Side-chain changes in a minibinder against an ABM domain-containing protein

The target was an ABM domain-containing protein from the Terrabacteria group.

Target sequence: MITVVETWFLKAGLETQALKIMQEMDEIVGPGGHSDPGWIAHGRFLQSEEDPARVVMMYPWESRESHERITEAEEPLLRQFCVDYCAQPRVIEYFTELPVEVEHDH

Starting minibinder sequence: MIRPGETEAQLRARQARFLARFEAVIAELRAEGDLRGAAAVEEVLRLMEANHPKEIRELRERVARGEGPQ

The predicted pose of the binder on its target:
């Protein structure tokens, strides 16, 4: 299991429509992602307060290889969405979770 | 999956638009000669059909008959 972090860059002037735009993105690729054998759980969508054009998605996935395979299918499905709403291509990063034991963890 | 406030007809229309988008993208990739990209999108559609075979098959039949989403 890995954690996937996607950074999306909205065009200038679309910042207040971030929820609507990301819901449209989910309509395009969400069902395919949910049906993929690498899918683990629903992700979170976070809009940066410092730069509201920047939206971050964070979610677990079975493996980097399985995520790279579904990303190949997502790119052409999202082509027009990116032309319509994005200032630049998304950035995808992969993380290994660090099992830090915090002082108050139960 | 049906959304809050969505009627059955609205759900079917949204699902039909979703399927039509996949088929259009596959056709475009093949026309561009990107057979690897087309196969990747086809595999996603195949996995979705395996998870929801009756629902996807029914939508494909409606689109093939020229019935638009309503």

All structures and mutation effects here were predicted by computation, and none was measured in an experiment.

The first candidate put V44F into the starting binder, the initial baseline, and was expected to be a weaker binder. V44, on the binder's second helix, had rested against target G32, but with phenylalanine there the binder could not be placed reliably. A glycine lets a neighbouring helix come very close, so the ring probably needed more room than was available.

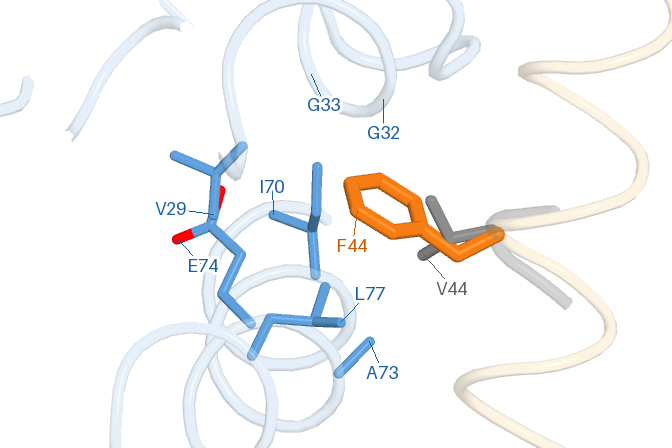
V44F near target G32, I70 and A73, with the old side chain in gray, the new one in orange and target residues in blue. The close-ups each come from a single predicted structure, whose polar contacts are dashed; a bond that most other predictions lack is treated as absent in the text.

Pairing M48T with N51L gave what was expected to be a weaker binder. On the second helix, M48 had covered target P31, G32 and S35, while N51 hydrogen-bonded to the backbone of S35. No dependable binding mode emerged. Threonine has less reach than methionine, and a leucine side chain cannot hydrogen-bond, so either loss could have mattered.

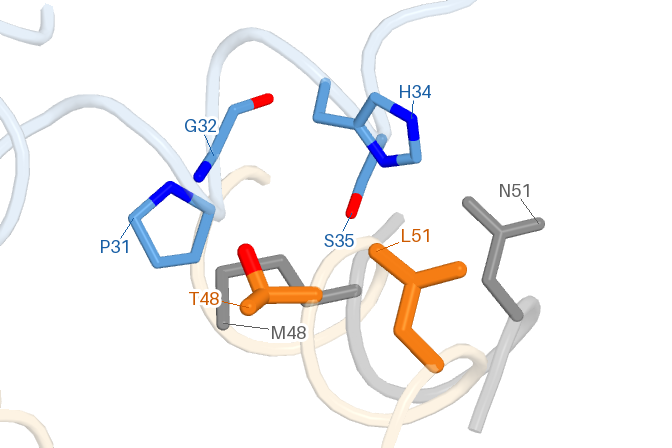
M48T and N51L beside target P31, G32, H34 and S35.

With E32Q, A40Q and V44D together, a much weaker binder was expected. E32, on the first helix, had formed a salt bridge with target R79, A40 had sat against target E72 and A73, and V44 against target G32. The new complex was too uncertain to interpret. A lost charge pair, crowding at position 40 and a buried carboxylate at 44 were all plausible costs.

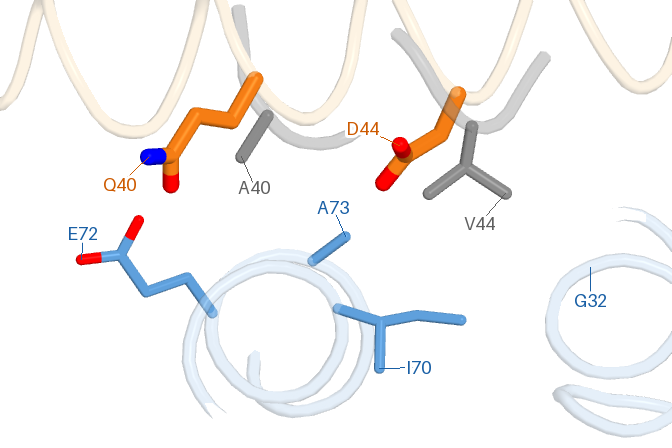
V44D and A40Q, overlaid on the baseline's pose, with target G32, I70, E72 and A73.

A40R alone was expected to make a weaker binder. Alanine's methyl group had fitted against target E72 and A73, whereas the arginine variant found no convincing placement. An arginine near a glutamate can look attractive, but the close approach of the helices seemed to matter more than a possible charge pair.

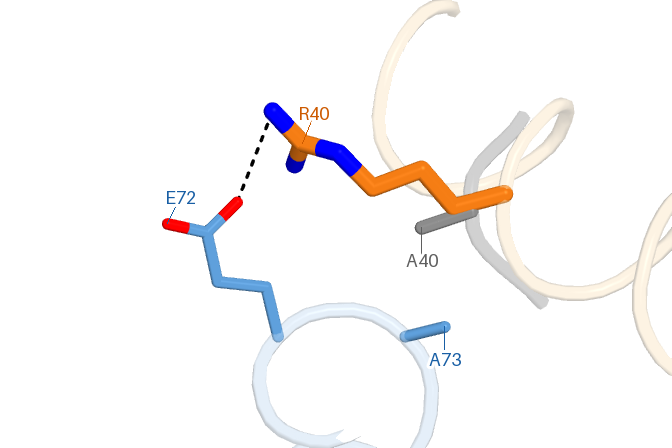
A40R next to target E72 and A73.

The E32F candidate was expected to be a weaker binder. Phenylalanine removed the negative charge that had paired with target R79, and the docking became uncertain. Aromatic rings can stack against arginine, but this result suggested that the salt bridge served the site better.

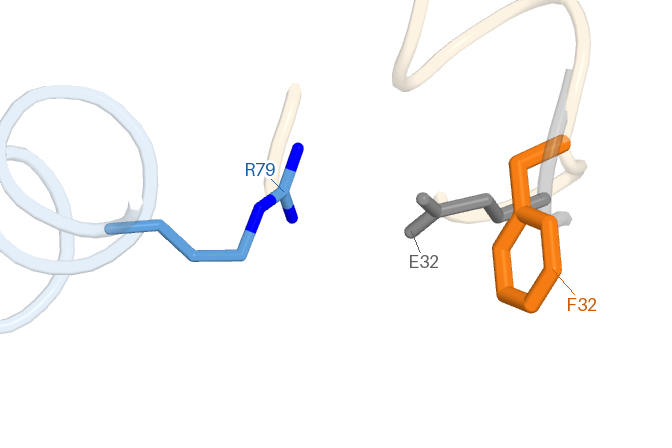
E32F with target R79.

For V25A, on the first helix, the expectation was a weaker binder. Valine had nestled against target P76 and L77, and the alanine variant had no well-defined position on the target. Removing two methyl groups likely left this hydrophobic patch poorly covered.

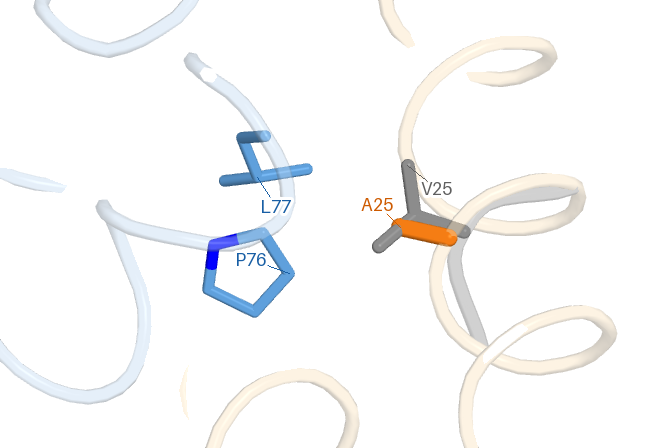
V25A facing target P76 and L77.

The next candidate combined Q10E, F22V and L47R and was expected to be a stronger binder, so it became the baseline. Binder position 10 had no lasting target contact with either residue, and V22 touched target L77 as F22 had. R47 kept leucine's contact with target P37 and added a salt bridge to D36, though it also came near the target's positively charged R69. Elsewhere, binder V41 gained target P76, while binder V44 and M48 loosened from target G32. The salt bridge may have helped, but no single mutation could be credited.

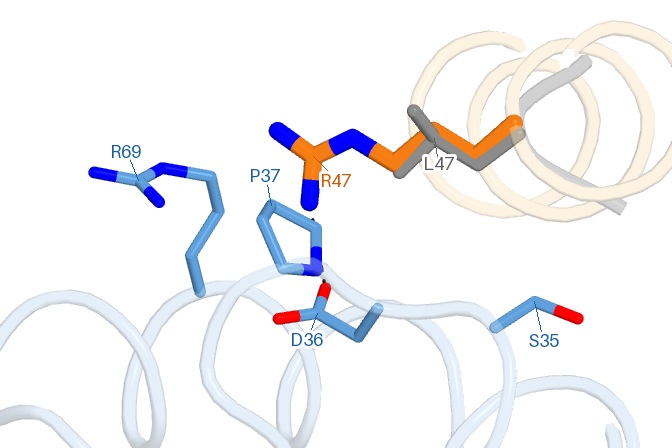
L47R among target S35, D36, P37 and R69.

Adding L29F, A40L and V41S to that baseline was expected to yield a much weaker binder. L29 had lain against target P76, A40 against A73, and V41 against P76 and L77. The variant could not be docked with confidence. Two enlarged side chains and a small polar one may together have spoiled the fit along this largely nonpolar stretch of target helix.

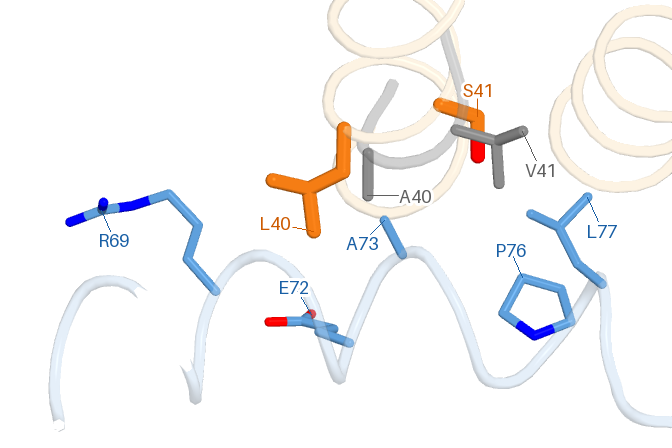
A40L and V41S with target E72, A73, P76 and L77.

V22A, L29Y and R47W made a candidate expected to be a much weaker binder. The old residues had touched target L77, P76 and P37, respectively, and R47 had also paired with target D36. Tryptophan could not keep that salt bridge, alanine offered less surface and tyrosine needed more space, but without a trustworthy structure these remained possible explanations only.

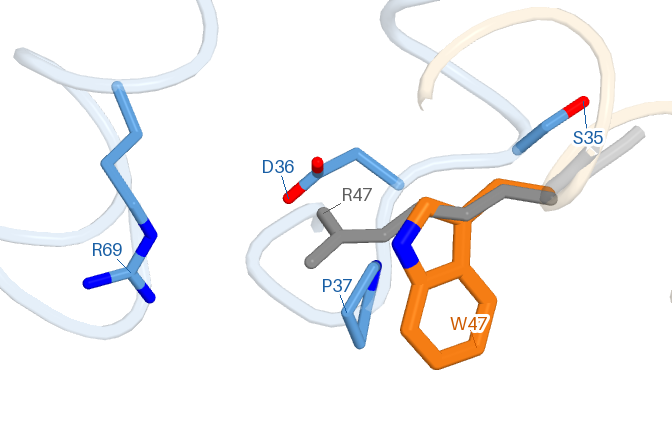
R47W near target S35, D36, P37 and R69.

From L29V plus V44L, a weaker binder was expected. L44 made fuller contact with target G32 and A73, which valine had only grazed. Meanwhile, V29 merely brushed target P76 and R79, where leucine had sat firmly on P76. The lost reach at 29 may have outweighed the gain at 44, or the extra bulk at 44 may itself have been unhelpful.

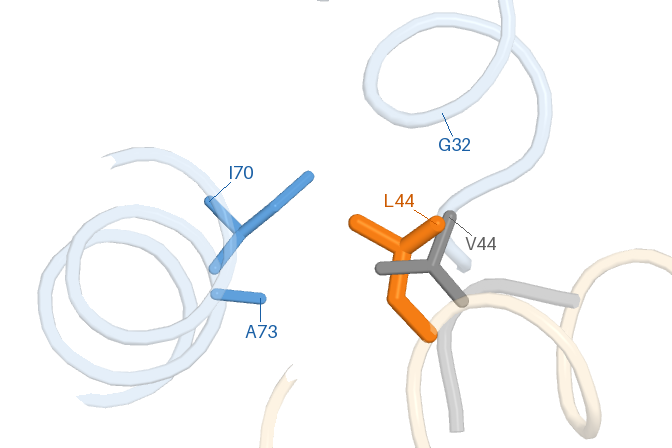
V44L beside target G32, I70 and A73.

L29R by itself was expected to be a much weaker binder. Arginine still lay against target P76, but it brought a positive charge close to target R79, and the salt bridge from binder E32 to R79 disappeared. Repulsion and disruption of the neighbouring pair were the likely costs, even with the proline contact preserved.

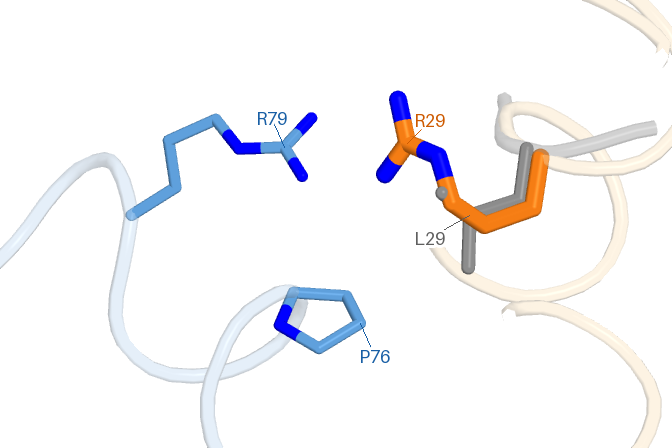
L29R with target P76 and R79.

F18D, on the first helix, was expected to give a stronger binder and was carried into the baseline. Aspartate touched target P31, as phenylalanine had. Farther away, binder M48 regained target G32, and binder N51 gained a hydrogen bond and close contact with target S35. The local contact did not explain the improvement, although removing the large ring may have let the second helix settle better.

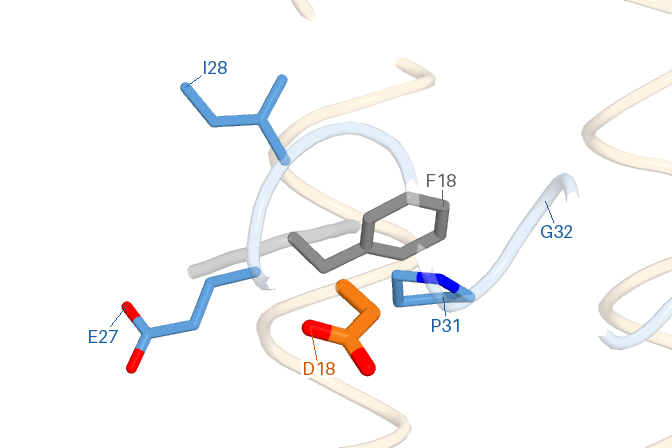
F18D near target E27, I28, P31 and G32.

The candidate with E43R and R47L was expected to be a stronger binder and became the new baseline. E43, on the second helix, had made no consistent target contact. R43 formed a salt bridge with target D36 and lay against target R69 despite their like charges. Position 47 gave up its own bridge to D36, but the restored leucine covered target S35, D36 and P37. Binder A40 also gained target E72, and binder V41 gained target A73 and L77. The two mutations appeared to divide the work, with one pairing the charge and the other covering the loop.

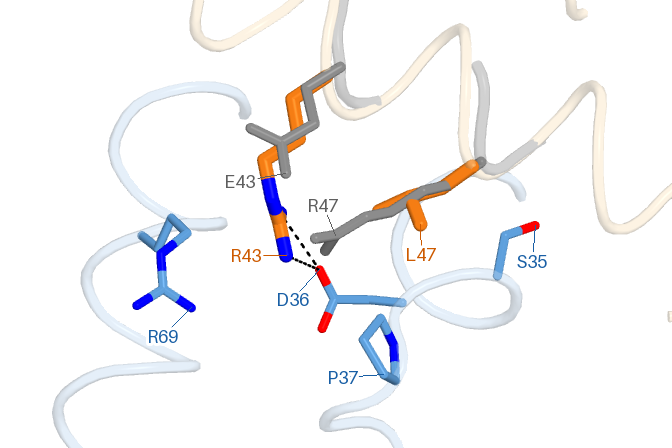
R47L and E43R with target S35, D36, P37 and R69.

Combining L29R with E32L led to the expectation of a much weaker binder. L29 had contacted target P76 and E32 had paired with target R79, but no reliable arrangement was found for the variant. As with L29R alone, a positive charge near R79 was a likely problem, and this time the acidic partner was removed outright.

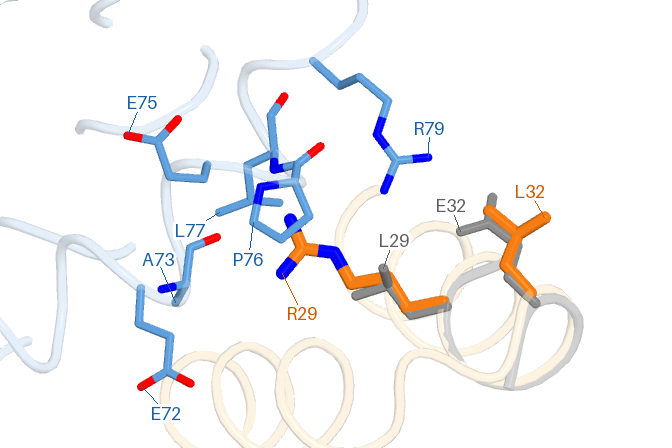
L29R and E32L, overlaid on the baseline's pose, near target P76, L77 and R79.

V25F was expected to produce a much weaker binder. Valine had touched target P76 and L77, whereas phenylalanine kept L77 and reached target I28 in place of P76. Binder V44 also regained target G32. The ring apparently changed the fit in a way these new contacts could not repay. Together with V25A, this suggested a narrow size preference at position 25.

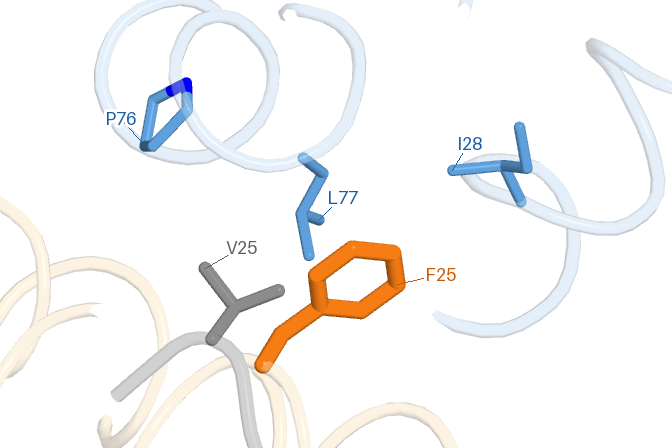
V25F among target I28, P76 and L77.

A candidate carrying R21Q, L29F and V41K was expected to be a much weaker binder. R21 had hydrogen-bonded to the backbone of target E27, L29 had met target P76, and V41 had fitted among target A73, P76 and L77. The variant's placement was unresolved. Burying lysine in that nonpolar patch was a plausible penalty, though the shorter side chain at 21 and the ring at 29 could also have contributed.

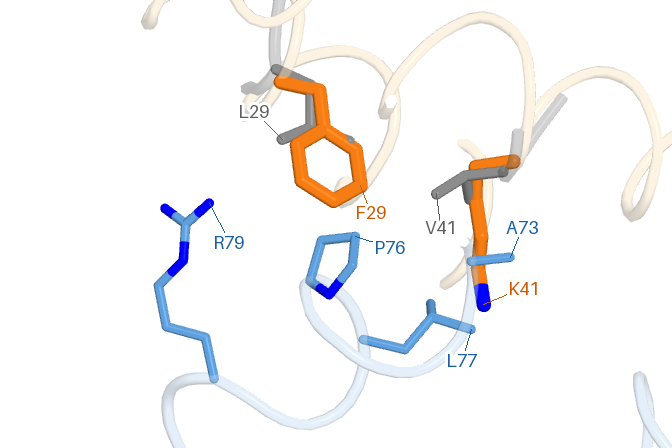
V41K and L29F, overlaid on the baseline's pose, with target A73, P76, L77 and R79.

With R36Y, R43Y and M48R, all on the second helix, a much weaker binder was expected. Neither tyrosine held a steady contact, so the salt bridges to target E72 and D36 were gone. R48 kept methionine's contacts with target P31 and G32, adding a hydrogen bond to the backbone of target I28 and a salt bridge to target E74. Binder V22 and V44 gained contacts, but binder A40 lost target E72 and V41 lost target A73 and L77. The new interactions seemingly fell well short of replacing the old ones.

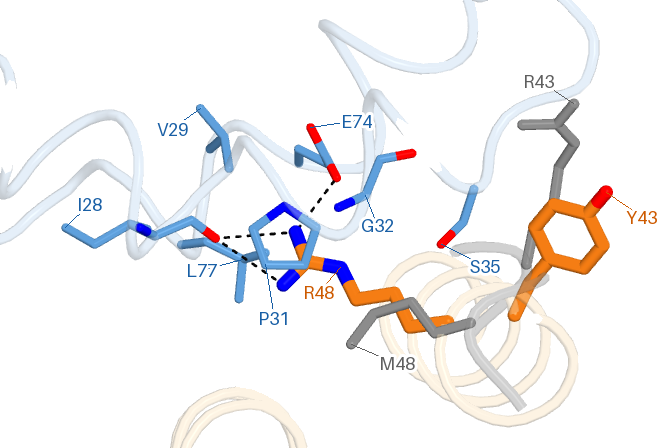
M48R and R43Y with target I28, P31, G32 and E74.

P4L, D18H and R36A together were expected to make a weaker binder. Position 4, in the binder's opening loop, had no stable target contact before or after. H18 retained target P31 and added contact and a hydrogen bond with target E27, which also gained a salt bridge from binder R3. A36, however, lost the bridge to target E72. That loss may have dominated, but it was not tested separately.

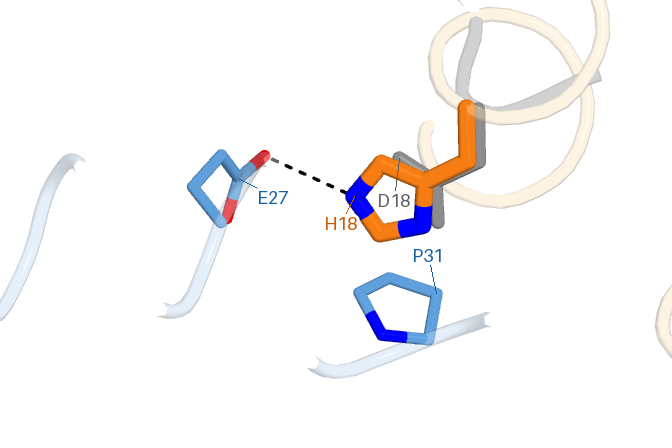
D18H beside target E27 and P31.

On its own, M48R was expected to give a much weaker binder. Arginine again kept target P31 and G32 and hydrogen-bonded to the backbone of target I28. Binder V22 gained target L77, but binder M1, A40 and L47 lost target W39, E72 and S35, respectively. This mutation was therefore enough for a large predicted loss without the two tyrosines, perhaps because accommodating a charge at a snug, nonpolar site shifted the rest of the binder.

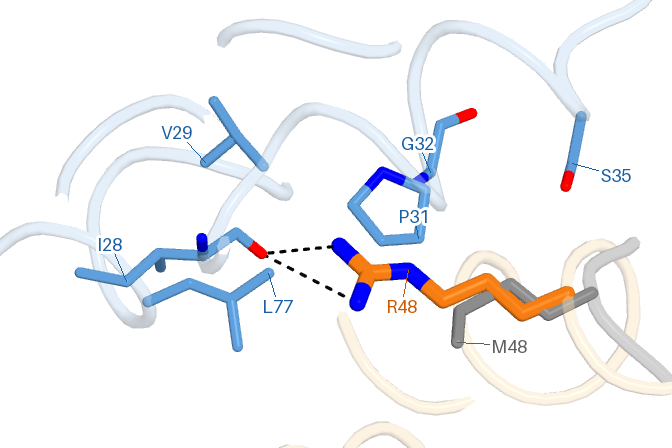
M48R near target I28, P31, G32 and S35.

The best design overall was the baseline established by E43R and R47L. It differed from the start by Q10E, F18D, F22V and E43R, and was expected to be a much stronger binder than the starting design, with a confidently predicted interface.

Final sequence: MIRPGETEAELRARQARDLARVEAVIAELRAEGDLRGAAAVERVLRLMEANHPKEIRELRERVARGEGPQ

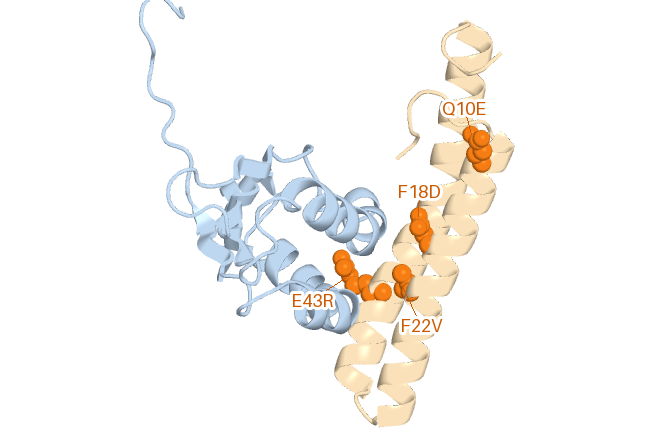
The whole final complex, with the target in pale blue, the binder in pale orange and side chains that differ from the start as orange spheres.

For this target, the predictions favored closely sized nonpolar side chains over target A73, P76 and L77: valine at binder positions 25 and 41, leucine at 29 and alanine at 40. Along target P31 through P37, they favored binder L47 and M48 for coverage and N51 for a hydrogen bond to S35. Aspartate was preferred to phenylalanine at binder position 18, and no candidate that replaced V44 improved on its baseline.

Around that core, the favored design paired binder E32 with target R79, binder R36 with target E72 and binder R43 with target D36, while binder R21 reached the backbone of target E27. Support for positions 21, 36, 41, 43, 47 and 51 came only from combined mutations, so their individual roles were less certain. The predictions argued against aromatic rings at 25, 32 and 44, shrinking V25, and arginine at 29, 40 or 48, even where a replacement made new contacts of its own.